The nanobody studied here covers a patch of strands, neighboring loops and the side of a helix on the ribonuclease P protein component from Muribaculaceae. The surface mixes hydrophobic side chains with charged and polar ones. All structures and binding effects described here are computed, and none has been measured.

Target sequence, possibly one domain of the protein: MDYKLSKDEKLTSRTAIERLFDEGKSIMAFPLRAAYRLRPCGEHPVQFLISIPKKRIRKAVGRVTLRRRTREAYRLARRELLLPALEQHGIGVDIAFVYLDSTPVPYSVISEKMNHLLTRIAQEAAEQQLPDNKEESK

Starting nanobody (VHH), 117 residues: QVQLQESGGGLVQAGGSLRLSCKASGILFSKNVVTWYRQAPGKERELVALIDSDGGTNTVDSVKGRFTISRDNVQNTVYLEMNNLKPEDTAVYYCNAMILRTLEEYWGQGTQVTVSS

Structure prediction before any mutation:
Amino acid sequence: MDYKLSKDEKLTSRTAIERLFDEGKSIMAFPLRAAYRLRPCGEHPVQFLISIPKKRIRKAVGRVTLRRRTREAYRLARRELLLPALEQHGIGVDIAFVYLDSTPVPYSVISEKMNHLLTRIAQEAAEQQLPDNKEESK
Amino acid sequence: QVQLQESGGGLVQAGGSLRLSCKASGILFSKNVVTWYRQAPGKERELVALIDSDGGTNTVDSVKGRFTISRDNVQNTVYLEMNNLKPEDTAVYYCNAMILRTLEEYWGQGTQVTVSS
């Protein structure tokens, strides 16, 4: 299984980010928060971003480390915990991960919480009907 | 303009209970992350509990089972129910709101909680 992240998986569209924060749902597996918005599966099943708030983690080295840990946890978990449900149901998702603690945590904690978040998003994708994702006759 | 106002602090004997309130204007708590912090004399400010926009909560291990965070969206108010208080819970308690889109944070003035033995 290919675990590499491509640049196309980064959520960069201003319009998509605005809709994510305006219309999205959230779940928390402290210290991580995921805002997410289910959408029709397009060219990219998942696009995501990671925010490590400067006012919570003041040192730049800490933010760089936490961003790397969070991205790695996502990278390793997405192929087994998230993508199958999205592909099976023709659903895509935009996700924003936000770090909520005021102190850094070890990778093992981030990995555990990321697995929890992705599992819950996958469960919702399997159960949800998108307002604009109507089944086609044929 | 965002303003946060804490209330409900005071002096209480060990084993007692207090309910802190944080009322907001200029921001909707239902759309943001709201966090209670505390700062004991001579110590750094520490996170105690938080509640997310969807109602999900977290409480740090040192107060888990004793403190509960909740939100009333109609009154735009977040609460910290503190039970079985201990002298080490003595601190100024601060309400904090994080605007999720911008990551801007706002602070209340704090309310003193003093737990006597």

Residues are numbered sequentially along each chain, not by an antibody scheme. Each step mutates the parent, the best binder so far, which is initially the starting nanobody.

## Step 1: D52S+L100Y

The binder's Asp52, in CDR2, forms a salt bridge with the target's Arg33, and its Leu100, in CDR3, lies against target Phe21 and Arg33. Carrying D52S+L100Y, the modeled complex appears far less stable than the parent's, and both mutations are dropped. No reliable binding position emerges. Either the loss of a charged partner for Arg33 or the bulk of tyrosine could be responsible.

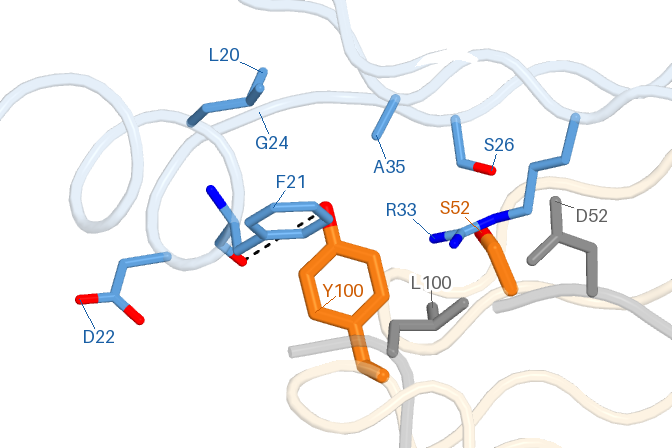
D52S+L100Y near target Phe21, Ser26 and Arg33, with old side chains in gray, new ones in orange and target residues in blue. Each close-up shows one of several predicted models, with close polar atoms joined by dashes; some don't hold up in repeat predictions, and the text doesn't count them.

## Step 2: D52Y

Here the binder's Asp52, the salt-bridge partner of target Arg33, changes alone. When D52Y is modeled, the complex is strongly destabilized, so the parent stays. Again the nanobody cannot be placed with confidence. Tyrosine probably crowds the site while leaving Arg33 without its countercharge.

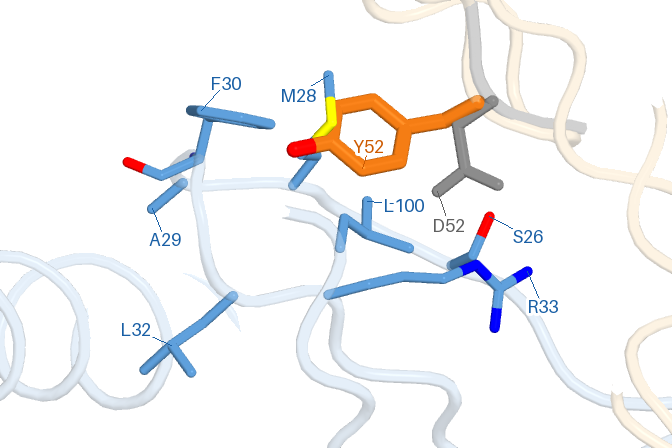
D52Y laid onto the parent's pose, with target Met28, Phe30 and Arg33.

## Step 3: V33P+N58V

The binder's Val33, in CDR1, grazes target Arg33 and Leu100, while Asn58, in CDR2, rests on target Phe30. The V33P+N58V variant is predicted to bind much more weakly than the parent and is discarded. Val58 reaches both Met28 and Phe30, but Pro33 makes no lasting contact, and the binder's Leu50 loses Phe30. Proline may distort the backbone, or valine may displace Leu50; the pair does not distinguish these.

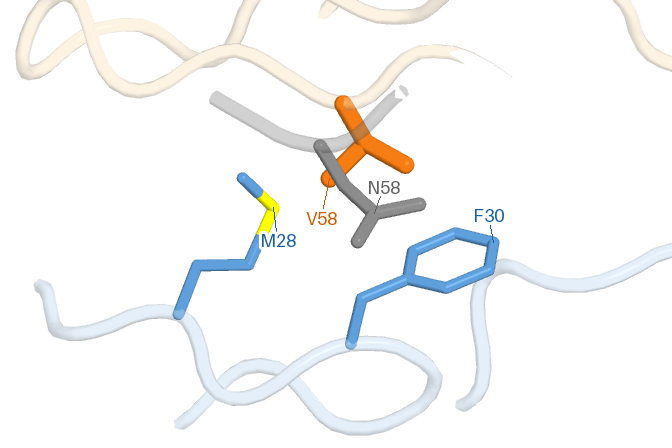
N58V with target Met28 and Phe30.

## Step 4: G56I

The binder's Gly56, in CDR2, only brushes target Met28. Carrying G56I, the predicted complex appears less stable than the parent's, and glycine stays. Ile56 gets no better hold on Met28, although the binder's Asp52 now meets that residue. The contacts do not explain the loss, but a bulky, branched side chain may suit this part of the loop poorly.

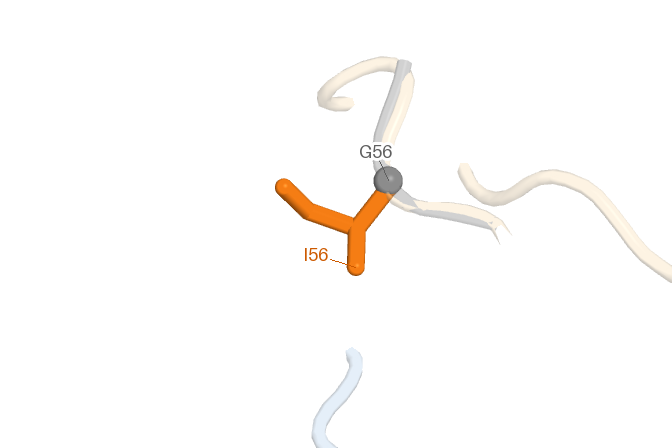
G56I, with the old binder laid onto the new pose and no target residue near enough to draw.

## Step 5: S53W

The binder's Ser53, in CDR2, hydrogen-bonds to target Ser26 and Arg33. When S53W is modeled, the complex is heavily destabilized, and the mutation is rejected. Trp53 spreads across target Phe21, Gly24, Lys25, Ser26, Arg33 and Ala35, and the binder's framework Tyr37 moves its hydrogen bond from target Ser102 to Arg56. The broader contact apparently cannot make up for the polar bonds lost at position 53.

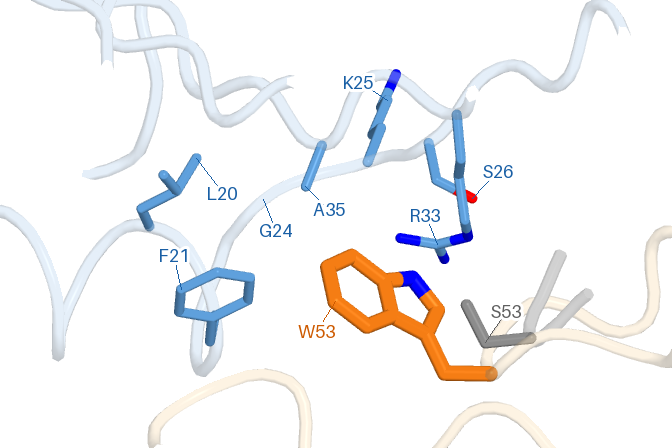
S53W among target Phe21, Gly24, Lys25, Ser26, Arg33 and Ala35.

## Step 6: T57G+L103N

The binder's Thr57, in CDR2, has marginal contact with target Met28, and Leu103, in CDR3, sits against target Pro53. Set against the parent, T57G+L103N is a far weaker predicted binder and goes no further. Gly57 has no steady contact, while Asn103 still meets Pro53. Hydrogen bonds from binder Thr35 to target Arg56 and from Tyr37 to target Ser102 disappear. A looser CDR2 or a polar group against the proline ring could have shifted the binder.

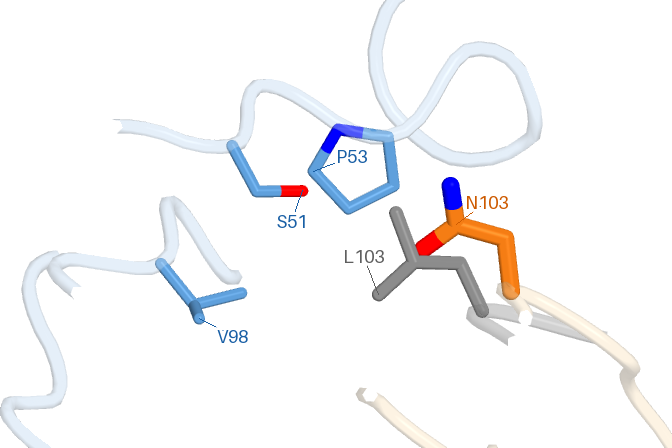
L103N with target Ser51, Pro53 and Val98.

## Step 7: N58H+L100E

The binder's Asn58 contacts target Phe30, and its Leu100 contacts target Phe21 and Arg33. Carrying N58H+L100E, the computed complex appears more stable than the parent's, and this variant becomes the parent. His58 stays on Phe30, while Glu100 keeps leucine's contacts and adds a salt bridge to Arg33. Binder Arg101 and Leu103 reach target Glu18 and Ser51, respectively, and Ser53 loses its bond to target Ser26. The gain could come from ring-to-ring contact at Phe30, the new charge pair, or both.

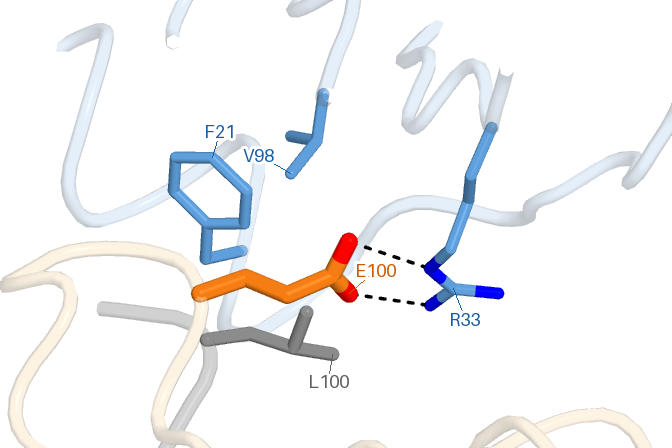
L100E with target Phe21, Arg33 and Val98.

## Step 8: E100L

This mutation reverts the binder's Glu100, which touches target Phe21 and pairs with Arg33. When E100L is modeled, the complex is stabilized further, giving a new parent. Leu100 leans on Arg33, and binder Met98 gains contact with the target's own Leu100. Binder Asp54 loses a hydrogen bond to the target's Ser26 backbone, and Arg101 leaves Glu18 and Phe21.

These contacts do not readily explain the gain, though partly burying glutamate may cost more than its salt bridge returns. The design now differs from the start only by N58H, so histidine accounts for the net predicted improvement.

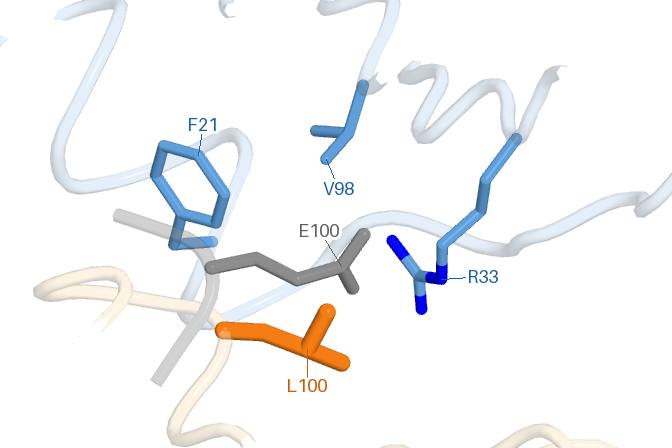
E100L with target Phe21, Arg33 and Val98.

## Step 9: G56S

The binder's Gly56 still lies at the fringe of target Met28. The G56S variant is predicted to bind about as well as the parent, which is retained. Ser56 likewise only skims Met28. A small side chain seems to be tolerated here without adding anything useful.

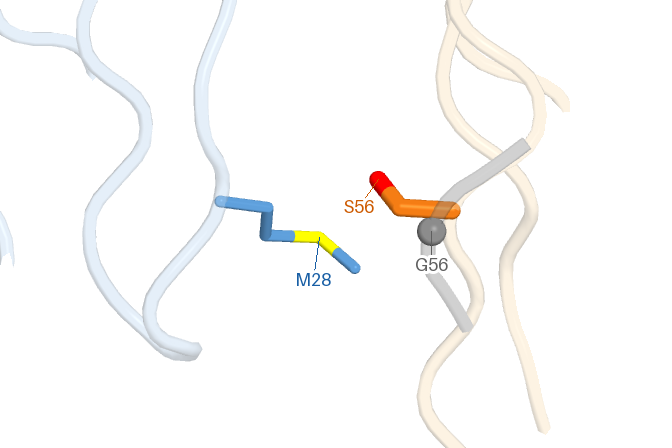
G56S beside target Met28.

## Step 10: S53D

In this parent, the binder's Ser53 hydrogen-bonds to target Arg33. Carrying S53D, the modeled complex appears more stable than the parent's, and the mutation is carried forward. Asp53 forms a salt bridge with Arg33 and a hydrogen bond with target Ser26. Binder Asp52 gives up Arg33 and settles against Met28, while Glu105 loses its close packing with target Arg56. Position 53 is probably the better place for the carboxylate, since it can serve both Arg33 and Ser26.

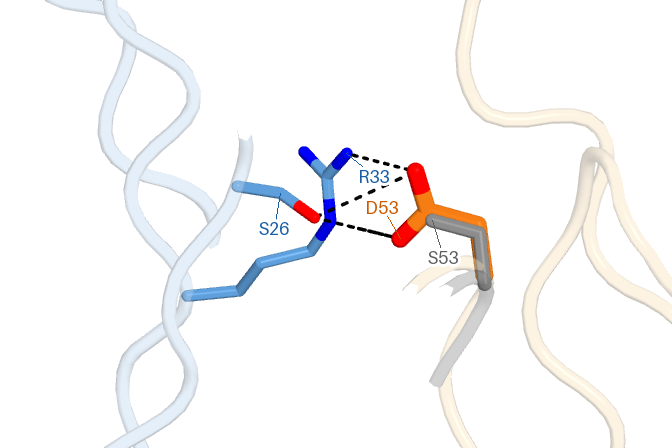
S53D with target Ser26 and Arg33.

## Step 11: T35I

The binder's Thr35, in CDR1, hydrogen-bonds to target Arg56. When T35I is modeled, the complex is sharply destabilized, so threonine is kept. Ile35 makes only faint contact with Arg56. Isoleucine is branched like threonine but has no hydroxyl, which points to the lost hydrogen bond as the likely cause.

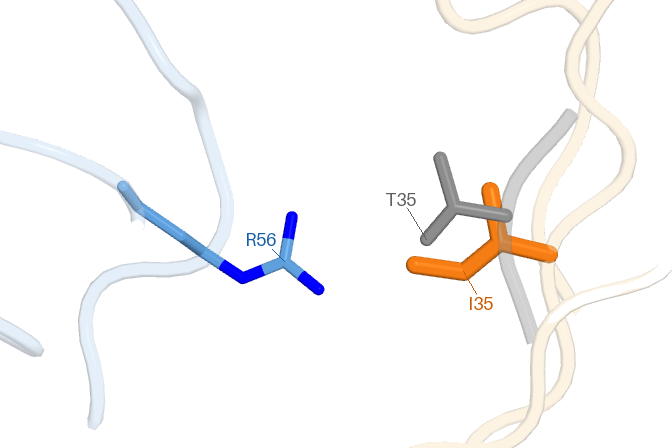
T35I beside target Arg56.

## Step 12: T35Q+L100D

The binder's Thr35 bonds to target Arg56, and its Leu100 lies along target Arg33. Relative to the parent, T35Q+L100D is expected to be a much weaker binder and is set aside. The model finds no dependable arrangement of the complex. Glutamine may be too long to replace threonine's bond, and aspartate may be a poor substitute for leucine, but their effects cannot be separated.

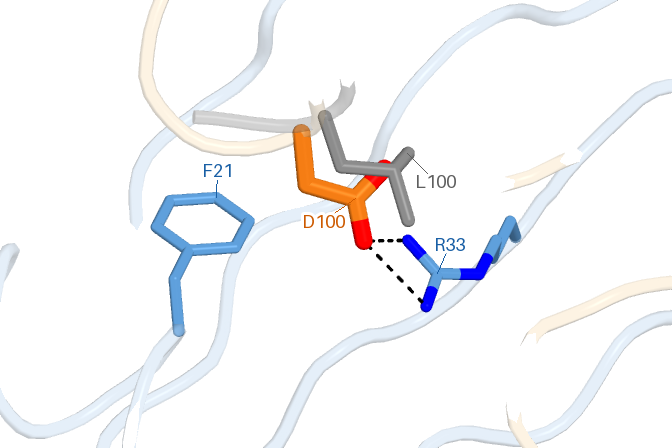
L100D with target Phe21 and Arg33.

## Step 13: D52S

The binder's Asp52 now rests against target Met28, without a salt bridge. Carrying D52S, the predicted complex appears more stable than the parent's, and this variant takes over as parent. Ser52 keeps the Met28 contact. Nearby, binder Asp54 gains contact with target Ile27 and a hydrogen bond to the Met28 backbone.

With Asp53 holding Arg33, removing a spare negative charge probably eases repulsion within CDR2 and lets the loop settle. The same mutation fared badly in step 1, but there it came with L100Y and without Asp53.

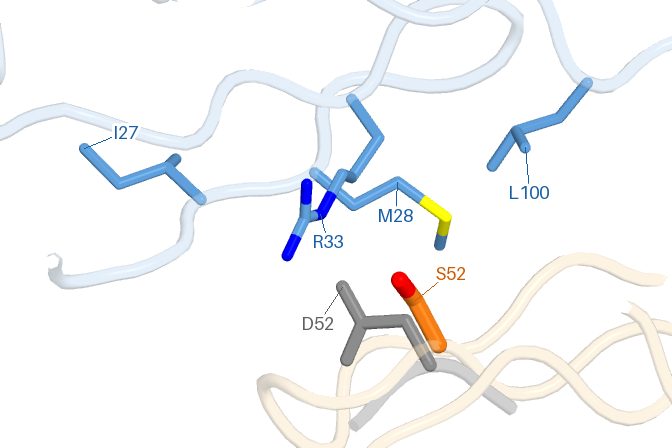
D52S with target Ile27, Met28, Arg33 and Leu100.

## Step 14: D53Q+D54F

The binder's Asp53 bonds to target Ser26 and Arg33, while Asp54 runs along target Ser26, Ile27 and Met28 and bonds to the Met28 backbone. When D53Q+D54F is modeled, the complex is severely destabilized, and both aspartates stay. No credible binding geometry results. Removing both carboxylates probably dismantles the loop's polar attachment to this strand, though the share of each is unknown.

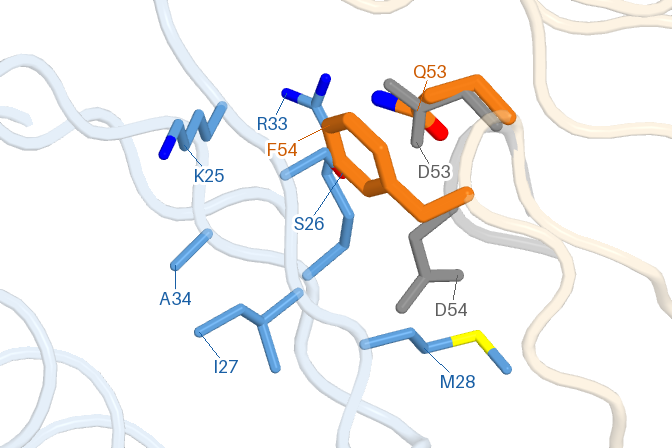
D53Q+D54F laid onto the parent's pose, with target Ser26, Ile27, Met28 and Arg33.

## Step 15: G56N+L103V

The binder's Gly56 grazes target Met28, and Leu103 covers target Pro53. The G56N+L103V variant is a weaker predicted binder than the parent and is not kept. Asn56 makes fuller contact with Met28, and Val103 remains on Pro53, so the contacts offer no clear explanation. The shorter valine may fit less snugly, or position 56 may accept only small residues.

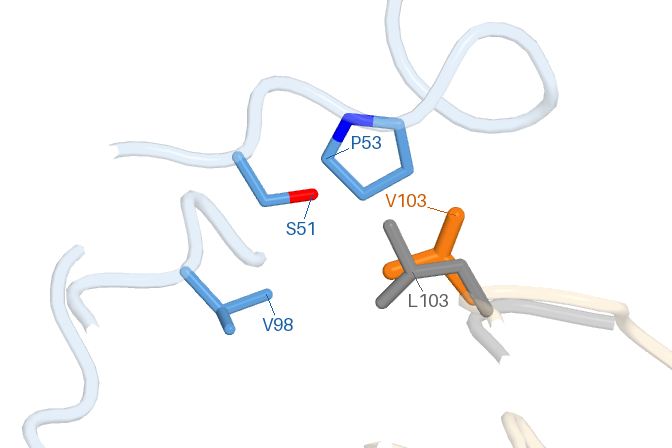
L103V with target Ser51, Pro53 and Val98.

## Step 16: L50W+R101M

The binder's Leu50, in CDR2, nestles among target Met28, Phe30 and Leu100. Its Arg101, in CDR3, touches target Phe21 and forms a salt bridge with Asp22. Carrying L50W+R101M, the computed complex appears far less stable than the parent's, and the parent stands. The variant's placement is unreliable. Tryptophan may overfill the hydrophobic patch, and methionine cannot pair with Asp22; either could account for the result.

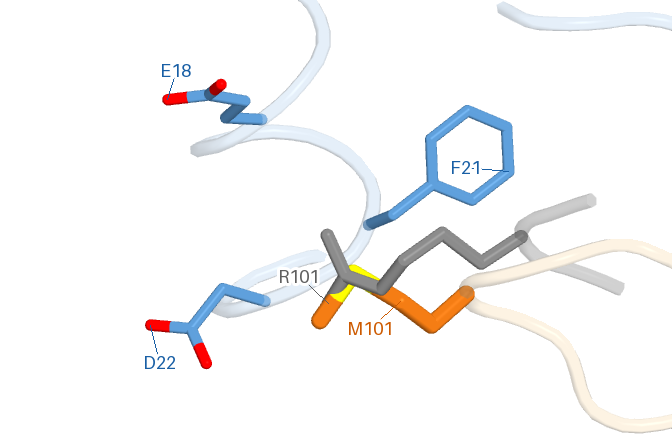
R101M with target Glu18, Phe21 and Asp22.

## Resulting design

The best design is that of step 13, which carries D52S+S53D+N58H. It is predicted to bind far better than the starting nanobody, and its interface is modeled with confidence.

Final sequence: QVQLQESGGGLVQAGGSLRLSCKASGILFSKNVVTWYRQAPGKERELVALISDDGGTHTVDSVKGRFTISRDNVQNTVYLEMNNLKPEDTAVYYCNAMILRTLEEYWGQGTQVTVSS

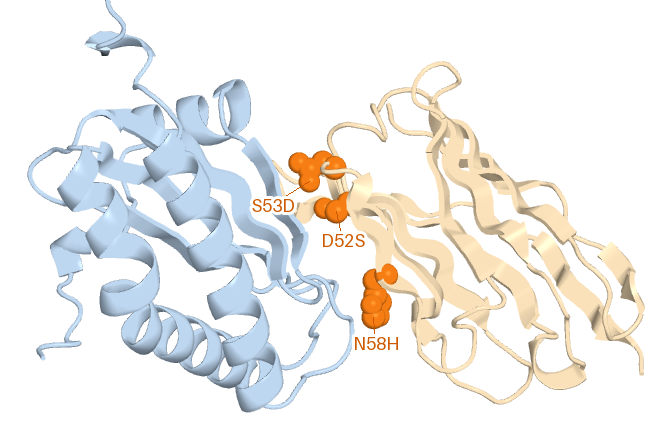
The whole final complex, with the target in pale blue, the binder in pale orange and side chains that differ from the start as orange spheres.

## What the predictions favor

Along the target's strand from Ser26 to Met28, the predictions favor small polar side chains in CDR2. Binder Asp53 pairs with target Arg33 and Ser26, Asp54 bonds to the Met28 backbone, and position 52 does better as neutral serine once Asp53 is present. Beside this, binder Leu50 fills the hydrophobic patch of target Met28, Phe30 and Leu100, and histidine is preferred to asparagine at binder position 58, against Phe30.

Target Arg56 calls for polar partners: binder Thr35, whose hydroxyl appears especially important, together with Tyr37, Asn96 and the acidic Glu105. In CDR3, the models prefer leucine to glutamate at position 100. They also place Met98 and Leu103 against target Pro53 and pair Arg101 with target Asp22, although none of these binder residues is tested alone.

The predictions argue against large aromatics at binder positions 52 and 53, a nonpolar residue at 35, bulk at 56 and leaving target Arg33 without an acidic partner. Neither a wider contact area nor an extra salt bridge reliably improves predicted binding on this surface.